User: A loop proline on my target, an MGMT family protein from Gemmatimonas sp., lies beneath both CDR1 and CDR3 of my starting nanobody. What surrounds it?

Target: MSTRPAHPSTRSTRARSAVAKRDGAPAPHVKTLTDAKGSSYPPGRMLIASPLAVQDELASVPEGRVITAPQLRARLARRFGADYTCPITTGIFLRIVAEAALEEARAGEVPVWRVVSENGALLDKLPGGPERQAARLQAEGVAVVRRRSRWFVDDMEHVAMTG

Starting nanobody: QVQLVESGGGSVQPGGSLRLSCVVSGYTFSTFWTGWFRQVPGKGLEWVSGIIPETGKTYYADSVKGRFTISQDNAKNTVYLQMNSLKPEDTAMYYCAATRAELFADELENYWGKGTQVTVSS

Computed backbone of the complex, before any changes:
């Protein structure tokens, strides 16, 4: 038996902007996971953050410093009393924040370029790409290097946020 | 390609100790959580212990609490399981498992090692 093809309704001129997604997202909330789900999610209290919570946390990263995705998640978890933060929704929220800043012509005010992967890798999927991120970090005095096909922060011990 | 390699298994008398290691290799990783599972021949897979690198929070199955300690060395991409006061019931194949969380991925990626045998007998 074949299933019906998935098929979205006709696209409307009212498709939500990134600003609308940022501002209309539900408040952060904590889910409790009582069993390990194979190897995917640990038990405990998982934060589902929000675009605004991610944006607010980024405001604490000063010029010349970087925050790793695990550090961002750990900081959010501490702020909201959770054991950890969902990595999938955090990425979604970070993209919404980046796109909303572009829509508002305020990309220079919301420091999404200061977010890096664990071990300092730059983010391939930020608006403007990893080359633009590298240029912005270099302008702040953060050393970056290219290894193979990726950019990395050169001295993470010096520039990464504490805690 | 991501690989998990366990080591440190072996044979030991009851009351003895072993330390298992799990080295996660590949290019750049963002490990969300790493854990140990075990399987006794003829039985199902049993979760033993886990650690969340981003918060340092550790977890243990009731059967191993107080005897096993999980820890990590992020510089070496290695997770350890210190097993003390070993009992015959701890005899099993021990598997390391890791969940990778790439930023902007649609779902988590799960990886398993091939296992290391632990045998506790007189």
């Amino acid at each position: 038996m074949s299933t019906r093809p998935a098929h979205p309704s006709t696209r409307s001129t009212r498709a939500r902007s990134a600003v609308a997604k940022r501002d209309g997202a539900p408040a952060p909330h904590v889910k409790t996971l009582t069993d390990a789900k194979g190897s995917s999610y640990p038990p405990g209290r998982m934060l589902i953050a929000s675009p605004l919570a991610v944006q607010d946390e980024l405001a604490s990263v000063p010029e010349g410093r970087v925050i790793t995705a695990p550090q961002l998640r750990a900081r959010l978890a501490r702020r909201f009393g959770a054991d950890y933060t969902c990595p999938i929704t955090t990425g979604i929220f970070l993209r919404i924040v980046a796109e909303a800043a572009l829509e508002e012509a305020r990309a220079g005010e919301v420091p999404v370029w200061r977010v890096v992967s664990e071990n300092g890798a730059l983010l391939d999927k930020l608006p403007g790409g990893p080359e633009r991120q590298a240029a912005r970090l270099q302008a702040e005095g953060v050393a970056v290097v290219r290894r193979r096909s990726r950019w990395f922060v050169d001295d993470m011990e010096h520039v990464a946020m504490t805690g | 390609q991501v690989q998990l390699v366990e080591s440190g298994g072996g044979s030991v008398q009851p009351g003895g100790s072993l330390r298992l290691s799990c080295v996660v290799s590949g290019y750049t990783f963002s490990t969300f959580w790493t854990g140990w599972f075990r399987q006794v021949p003829g039985k199902g897979l049993e979760w033993v212990s886990g650690i969340i690198p981003e918060t340092g929070k550790t977890y243990y199955a009731d059967s191993v609490k107080g005897r096993f300690t999980i820890s990590q060395d992020n510089a070496k991409n290695t997770v350890y399981l210190q097993m003390n006061s070993l009992k015959p019931e701890d005899t099993a194949m021990y598997y390391c498992a890791a969940t990778r969380a790439e930023l902007f991925a649609d779902e988590l990626e799960n990886y398993w090692g091939k296992g290391t045998q632990v045998t506790v007998s007189s």

Advisor: That is target P87, touched by binder F32, A101 and L108, with each chain numbered sequentially. Binder W33 and Y59 lie along the target's S39 to P43 loop, while binder L103 and F104 meet target L94 and L123. All structures and effects on binding here are computed predictions, not laboratory measurements. Each variant is compared with the best design so far, the parent sequence.

User: What do Y27D, F32Y, A105V and L108T do to the binder?

Advisor: This variant scores far below the parent sequence. It has no reliable pose. Binder F32 and L108 both covered target Y41 and P87, so disturbing that patch is a plausible cause, though no change is isolated.

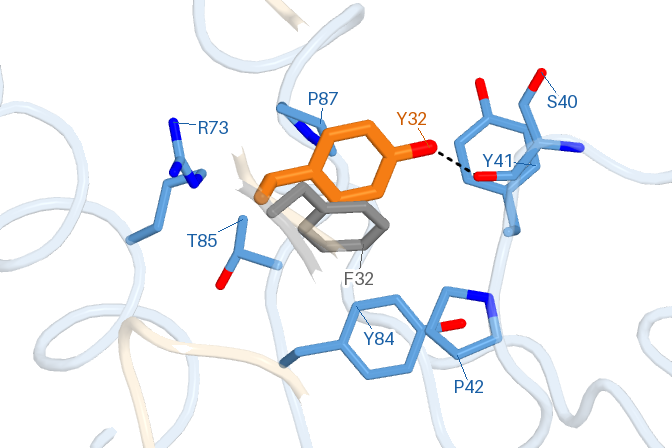
F32Y near target Y41, P42 and P87, with the old side chain gray, the new one orange and target residues blue. In every panel, a dashed line is a polar contact in that particular model; the text counts only contacts that most of the models share.

User: How about F29Y, Y59W, R100V and L103I?

Advisor: These score above the parent sequence and are carried forward. In CDR1, Y29 hydrogen-bonds to target R150 and the E118 backbone, where phenylalanine only grazed the surface. In CDR2, the larger W59 adds target Y84 and a hydrogen bond to the P43 backbone. Binder I103 keeps target A69 and L123 but loses L94, and V100 has no lasting contact. The new aromatic contacts may explain the gain.

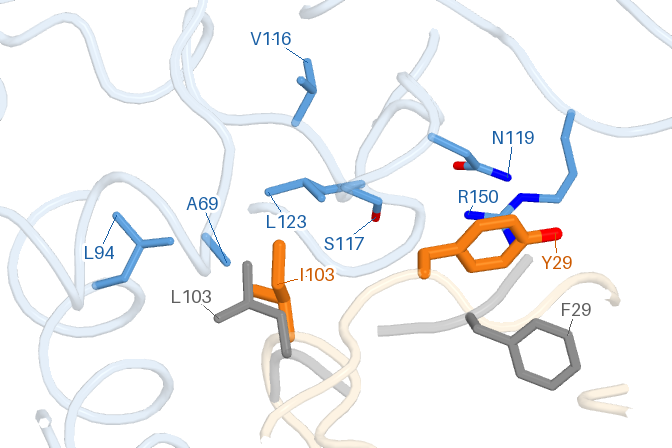
L103I and F29Y with target A69, L94, S117, L123 and R150.

User: And S30Y, E54W, T55H and F104Y?

Advisor: Together they score far below the parent sequence. Binder Y30 and H55 gain packing, but position 30 gives up its hydrogen bond to target R73. In CDR3, Y104 loses target G91 and L123, perhaps because its hydroxyl fits poorly among the leucines.

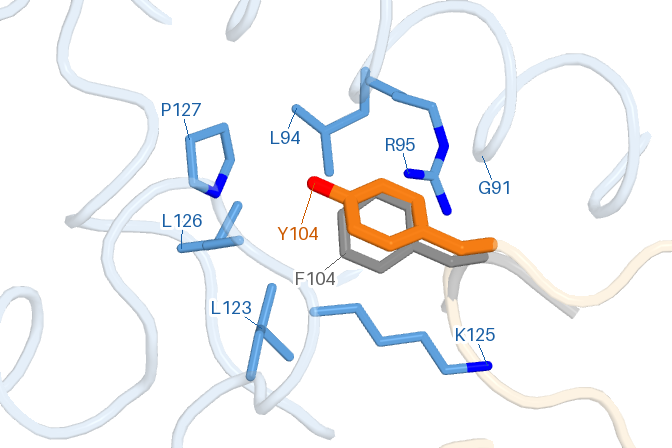
F104Y among target G91, L94, R95 and L123.

User: What about Y27S alone?

Advisor: It scores about level with the parent sequence, which stays. Either side chain only brushes target N119, so this CDR1 ring seems to contribute little.

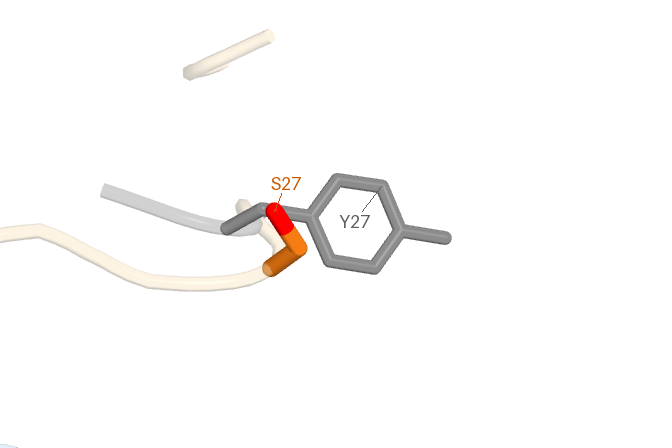
Y27S, with no target residue near enough to draw.

User: What happens with S30F, T99S, F104M and N110Y?

Advisor: The variant scores far below the parent sequence. Binder F30 loses the hydrogen bond to target R73, Y110 loses the one to target S40, and M104 no longer reaches target L123. Trading small polar partners for rings may cost more than a new salt bridge from binder E54 to target R73 returns.

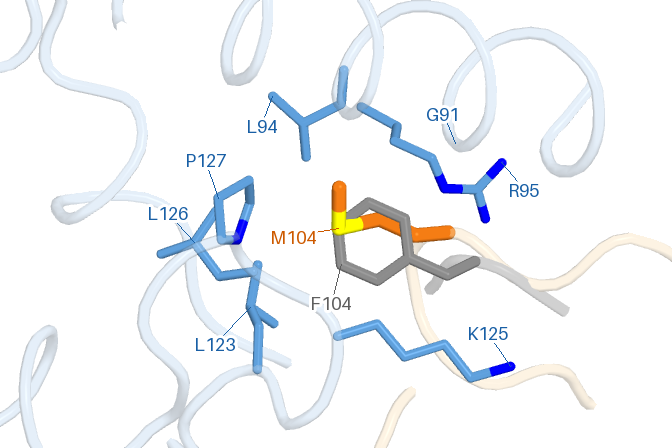
F104M beside target L94, R95, L123 and K125.

User: And Y29F, T31S, W59Y and L108A?

Advisor: This set scores far below the parent sequence. Binder positions 29, 31 and 59 lose their hydrogen bonds to target R150, E118 and P43. The short A108 hardly reaches target Y41 and I88 and leaves P87, so the damage is probably spread across the loops.

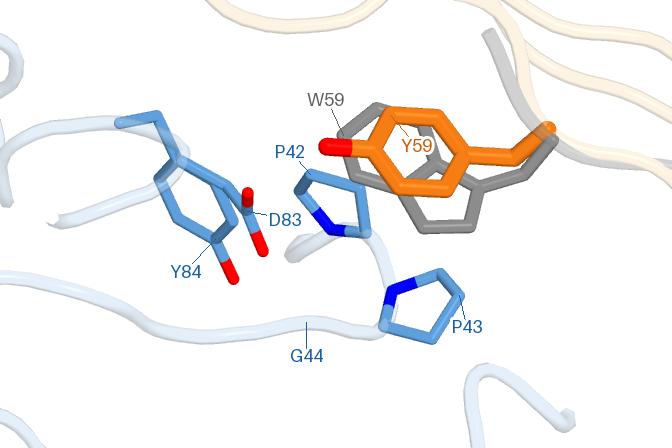
W59Y near target P42, P43 and Y84.

User: How do Y27F, F32H, E54D and E107D fare?

Advisor: They score far below the parent sequence. The smaller, more polar H32 loses target Y41 and P42, which may outweigh the salt bridge binder D54 gains with target R73. Binder positions 27 and 107 remain peripheral.

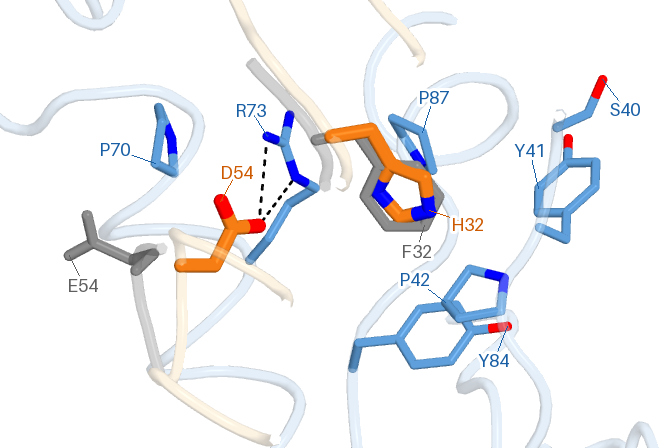
F32H and E54D with target Y41, P42, P70 and R73.

User: What does F32Y do by itself?

Advisor: It scores below the parent sequence. The ring still meets target Y41, P42 and P87 but loses Y84, and binder S30 loses its hydrogen bond to target R73. The added hydroxyl seems hard to accommodate in this pose.

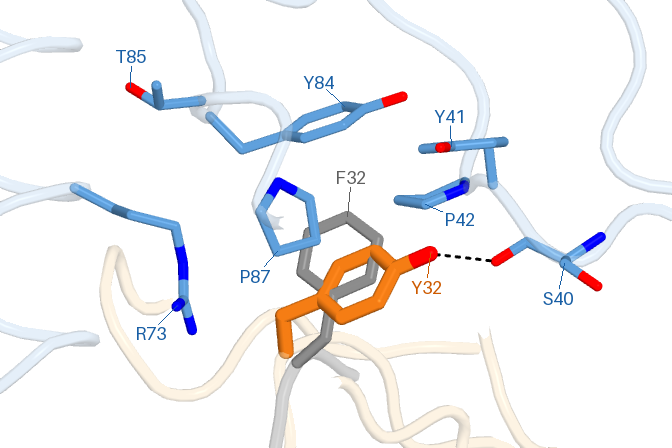
F32Y beside target Y41, R73, Y84 and P87.

User: And L108W?

Advisor: That change scores far below the parent sequence. Tryptophan gains a hydrogen bond to target S40 and retains Y41 and I88, but loses P87. Its bulk probably keeps this part of CDR3 from settling against the proline.

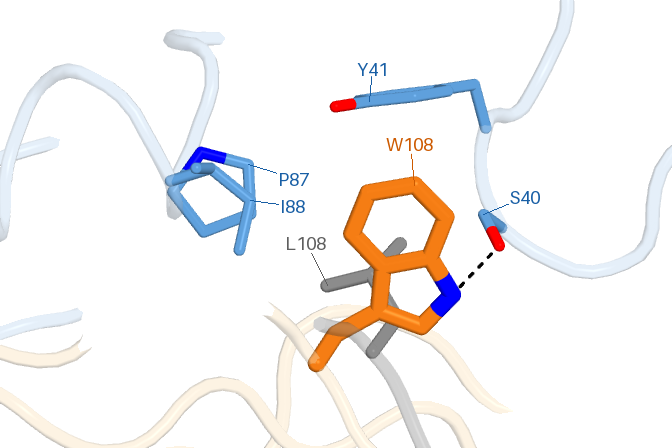
L108W with target S40, Y41, P87 and I88.

User: What about K57H?

Advisor: It scores above the parent sequence and is kept. Lysine formed a salt bridge with target D83, whereas histidine rests against D83 and Y84 and takes over the P43 backbone hydrogen bond from binder W59. Binder T31 and T55 also gain hydrogen bonds. A compact polar ring may seat CDR2 better than a long, flexible cation.

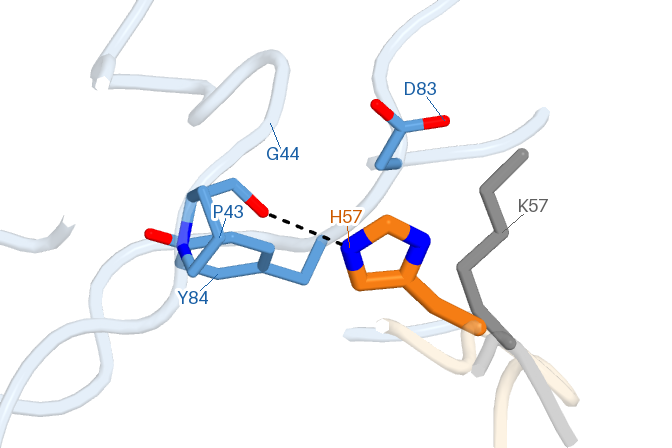
K57H near target P43, D83 and Y84.

User: How does Y29F fare alone?

Advisor: It scores roughly the same as the parent sequence, so Y29 stays. Phenylalanine loses the hydrogen bond to target R150 but keeps the backbone bond with E118 and lies against S117, A121 and R150. The hydroxyl appears dispensable here.

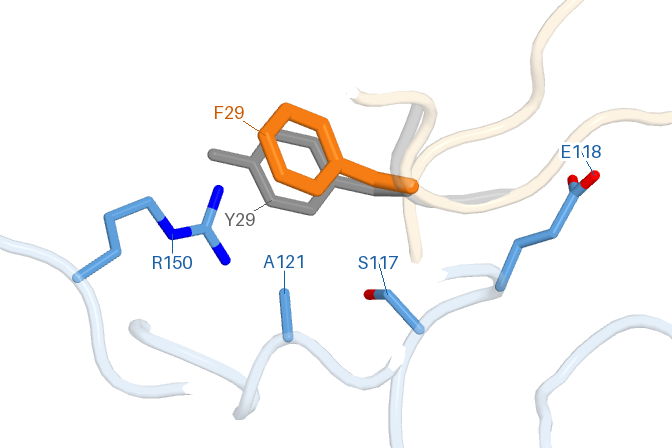
Y29F with target S117, E118, A121 and R150.

User: And Y29L, F32I, H57R and F104Y?

Advisor: The combination scores far below the parent sequence. It replaces rings that met target R150, P87, Y84 and L123, but the binder cannot be placed with confidence, so contacts cannot single out a cause.

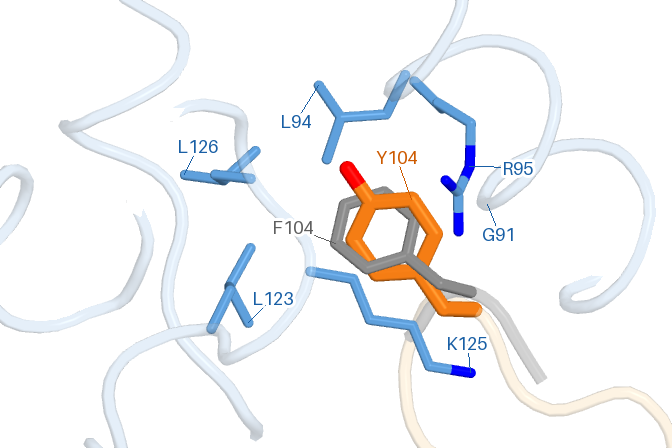
F104Y near target L94, R95, L123 and L126.

User: What does L108G do?

Advisor: Glycine scores far below the parent sequence. No dependable pose emerges. Removing the side chain that covered target S40, Y41, P87 and I88 probably both costs nonpolar packing and loosens CDR3.

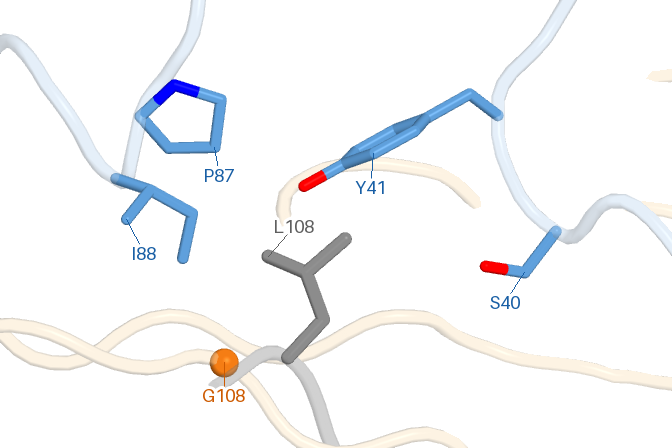
L108G beside target S40, Y41, P87 and I88.

User: How about F32D, T34M, E102D and L108P?

Advisor: This variant scores above the parent sequence and replaces it. The pose shifts, and binder D32 leaves phenylalanine's patch for target P70 and a salt bridge with R73. Binder P108 keeps target P87 and may stiffen CDR3. Binder D102 gains a hydrogen bond to target S117, though near the like charge of E118, and M34 has no stable target contact. Position 32 takes on a different job, but no single change can be credited.

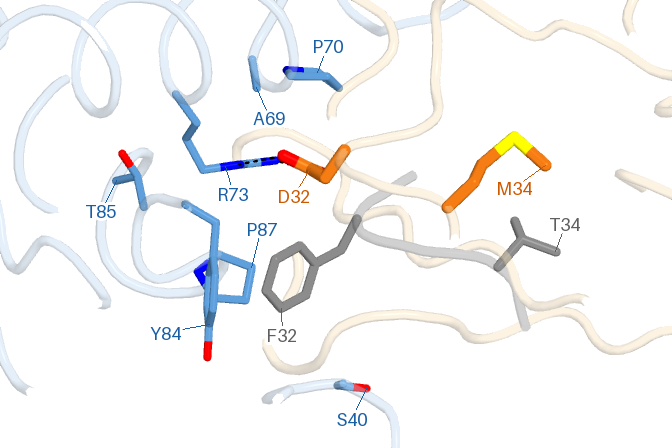
F32D and T34M with target P70, R73, Y84 and P87.

User: And T55Q, W59M, A101F and F104V?

Advisor: These score far below the parent sequence. The pose is uncertain. Binder A101 sat against target P87 with its backbone bonded to R73, so phenylalanine may crowd that spot. The aromatic rings facing target Y84 and L123 also disappear.

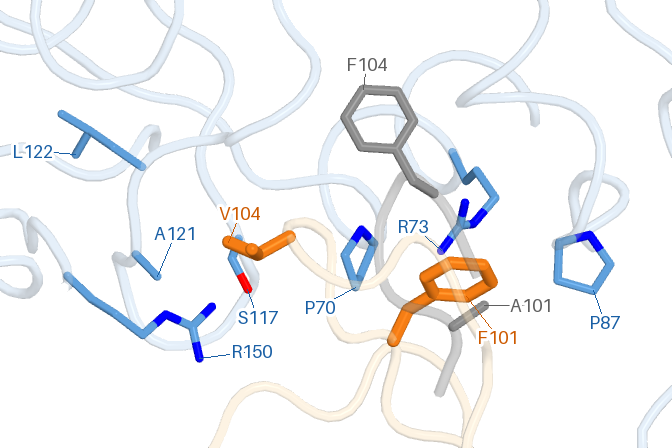
F104V and A101F overlaid on the parent sequence's pose, with target R73, P87, S117 and L122.

User: What about Y27Q, T99Q, D102Y and F104W?

Advisor: They score above the parent sequence and are adopted. Binder W104 keeps target G91, L123 and K125, adds R95 and L126, and hydrogen-bonds to D124. The longer Q99 bonds to the target S40 backbone and reaches P87. Binder Y102 rests on target S117 and removes the negative charge near E118, while Q27 stays peripheral. Any of the CDR3 changes could contribute.

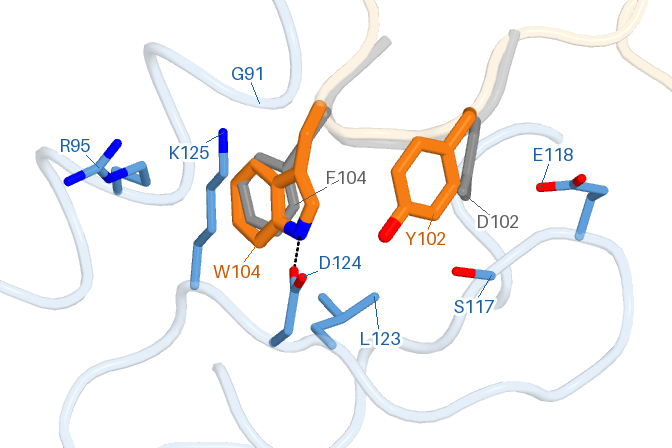
F104W and D102Y among target R95, S117, E118, L123 and D124.

User: How do Q27Y, Y29F, W59Y and E107P fare?

Advisor: The variant scores far below the parent sequence. It has no trustworthy pose. Changes at binder positions 27 and 29 were neutral alone earlier, so suspicion falls on losing W59's contacts with target P43, D83 and Y84, or on P107 distorting CDR3.

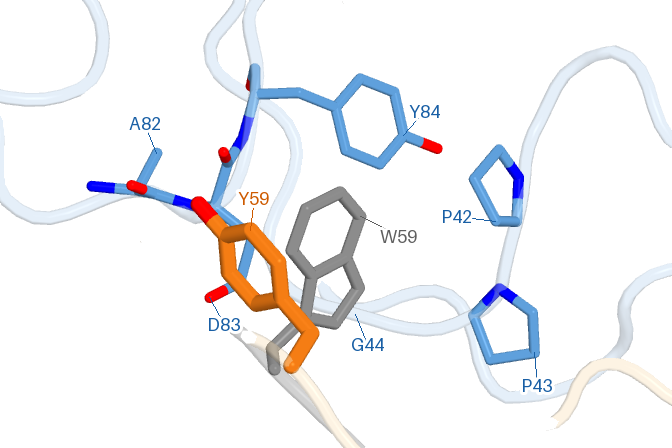
W59Y overlaid on the parent sequence's pose, near target P43, D83 and Y84.

User: And Q27Y, W59Y, Q99T and V100R?

Advisor: This set scores far below the parent sequence. Its placement is unreliable, although every change restores a starting residue. The parent sequence may now depend on binder W59 and Q99 bonding to the target backbone, or on V100 lying against target E118.

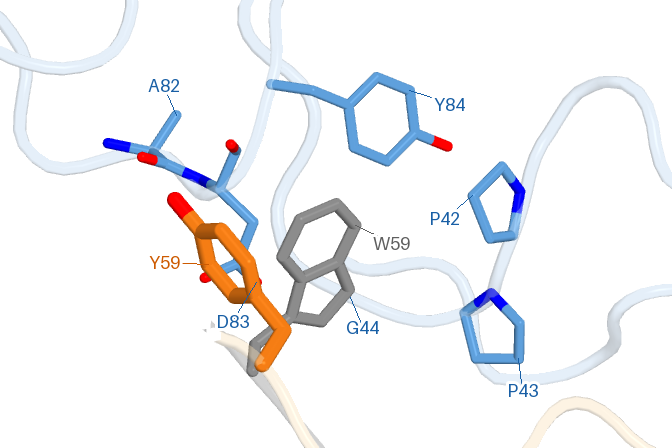
W59Y placed on the parent sequence's pose, beside target P42, P43 and Y84.

User: Which design is best overall, and what does this target want?

Advisor: The best carries Y27Q, F29Y, F32D, T34M, K57H, Y59W, T99Q, R100V, E102Y, L103I, F104W and L108P. It scores far above the start, with a confident predicted interface.

Final nanobody: QVQLVESGGGSVQPGGSLRLSCVVSGQTYSTDWMGWFRQVPGKGLEWVSGIIPETGHTWYADSVKGRFTISQDNAKNTVYLQMNSLKPEDTAMYYCAAQVAYIWADEPENYWGKGTQVTVSS

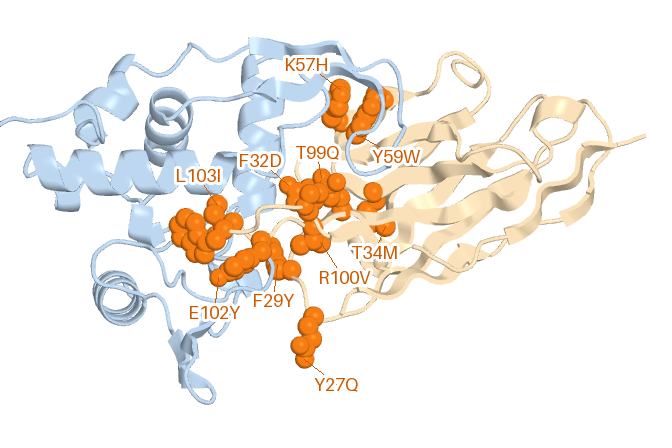
The final complex, with the target pale blue, the binder pale orange and side chains that differ from the start as orange spheres.

The predictions favor a CDR3 with an aliphatic residue at 103 and tryptophan at 104, covering the target surface around G91, L94 and L123. Against target P87 they favor a small residue at binder 101 and a compact nonpolar one at 108, leucine or proline, with Q99 bonding to the target S40 backbone. In CDR2, they favor hydrogen-bonding rings, H57 and W59, facing target P43, D83 and Y84. Binder position 32 depends on the pose: phenylalanine suits the original one, and aspartate paired with target R73 suits the shifted one. Binder 29 keeps an aromatic ring and a backbone bond to target E118, while binder 27 appears tolerant.

The clearest things to avoid are glycine or tryptophan at binder 108 and, in the original pose, tyrosine at 32. Replacing W59, putting large rings at 30, or using tyrosine, methionine or valine at 104 also looks unfavorable, though that evidence comes only from combined changes.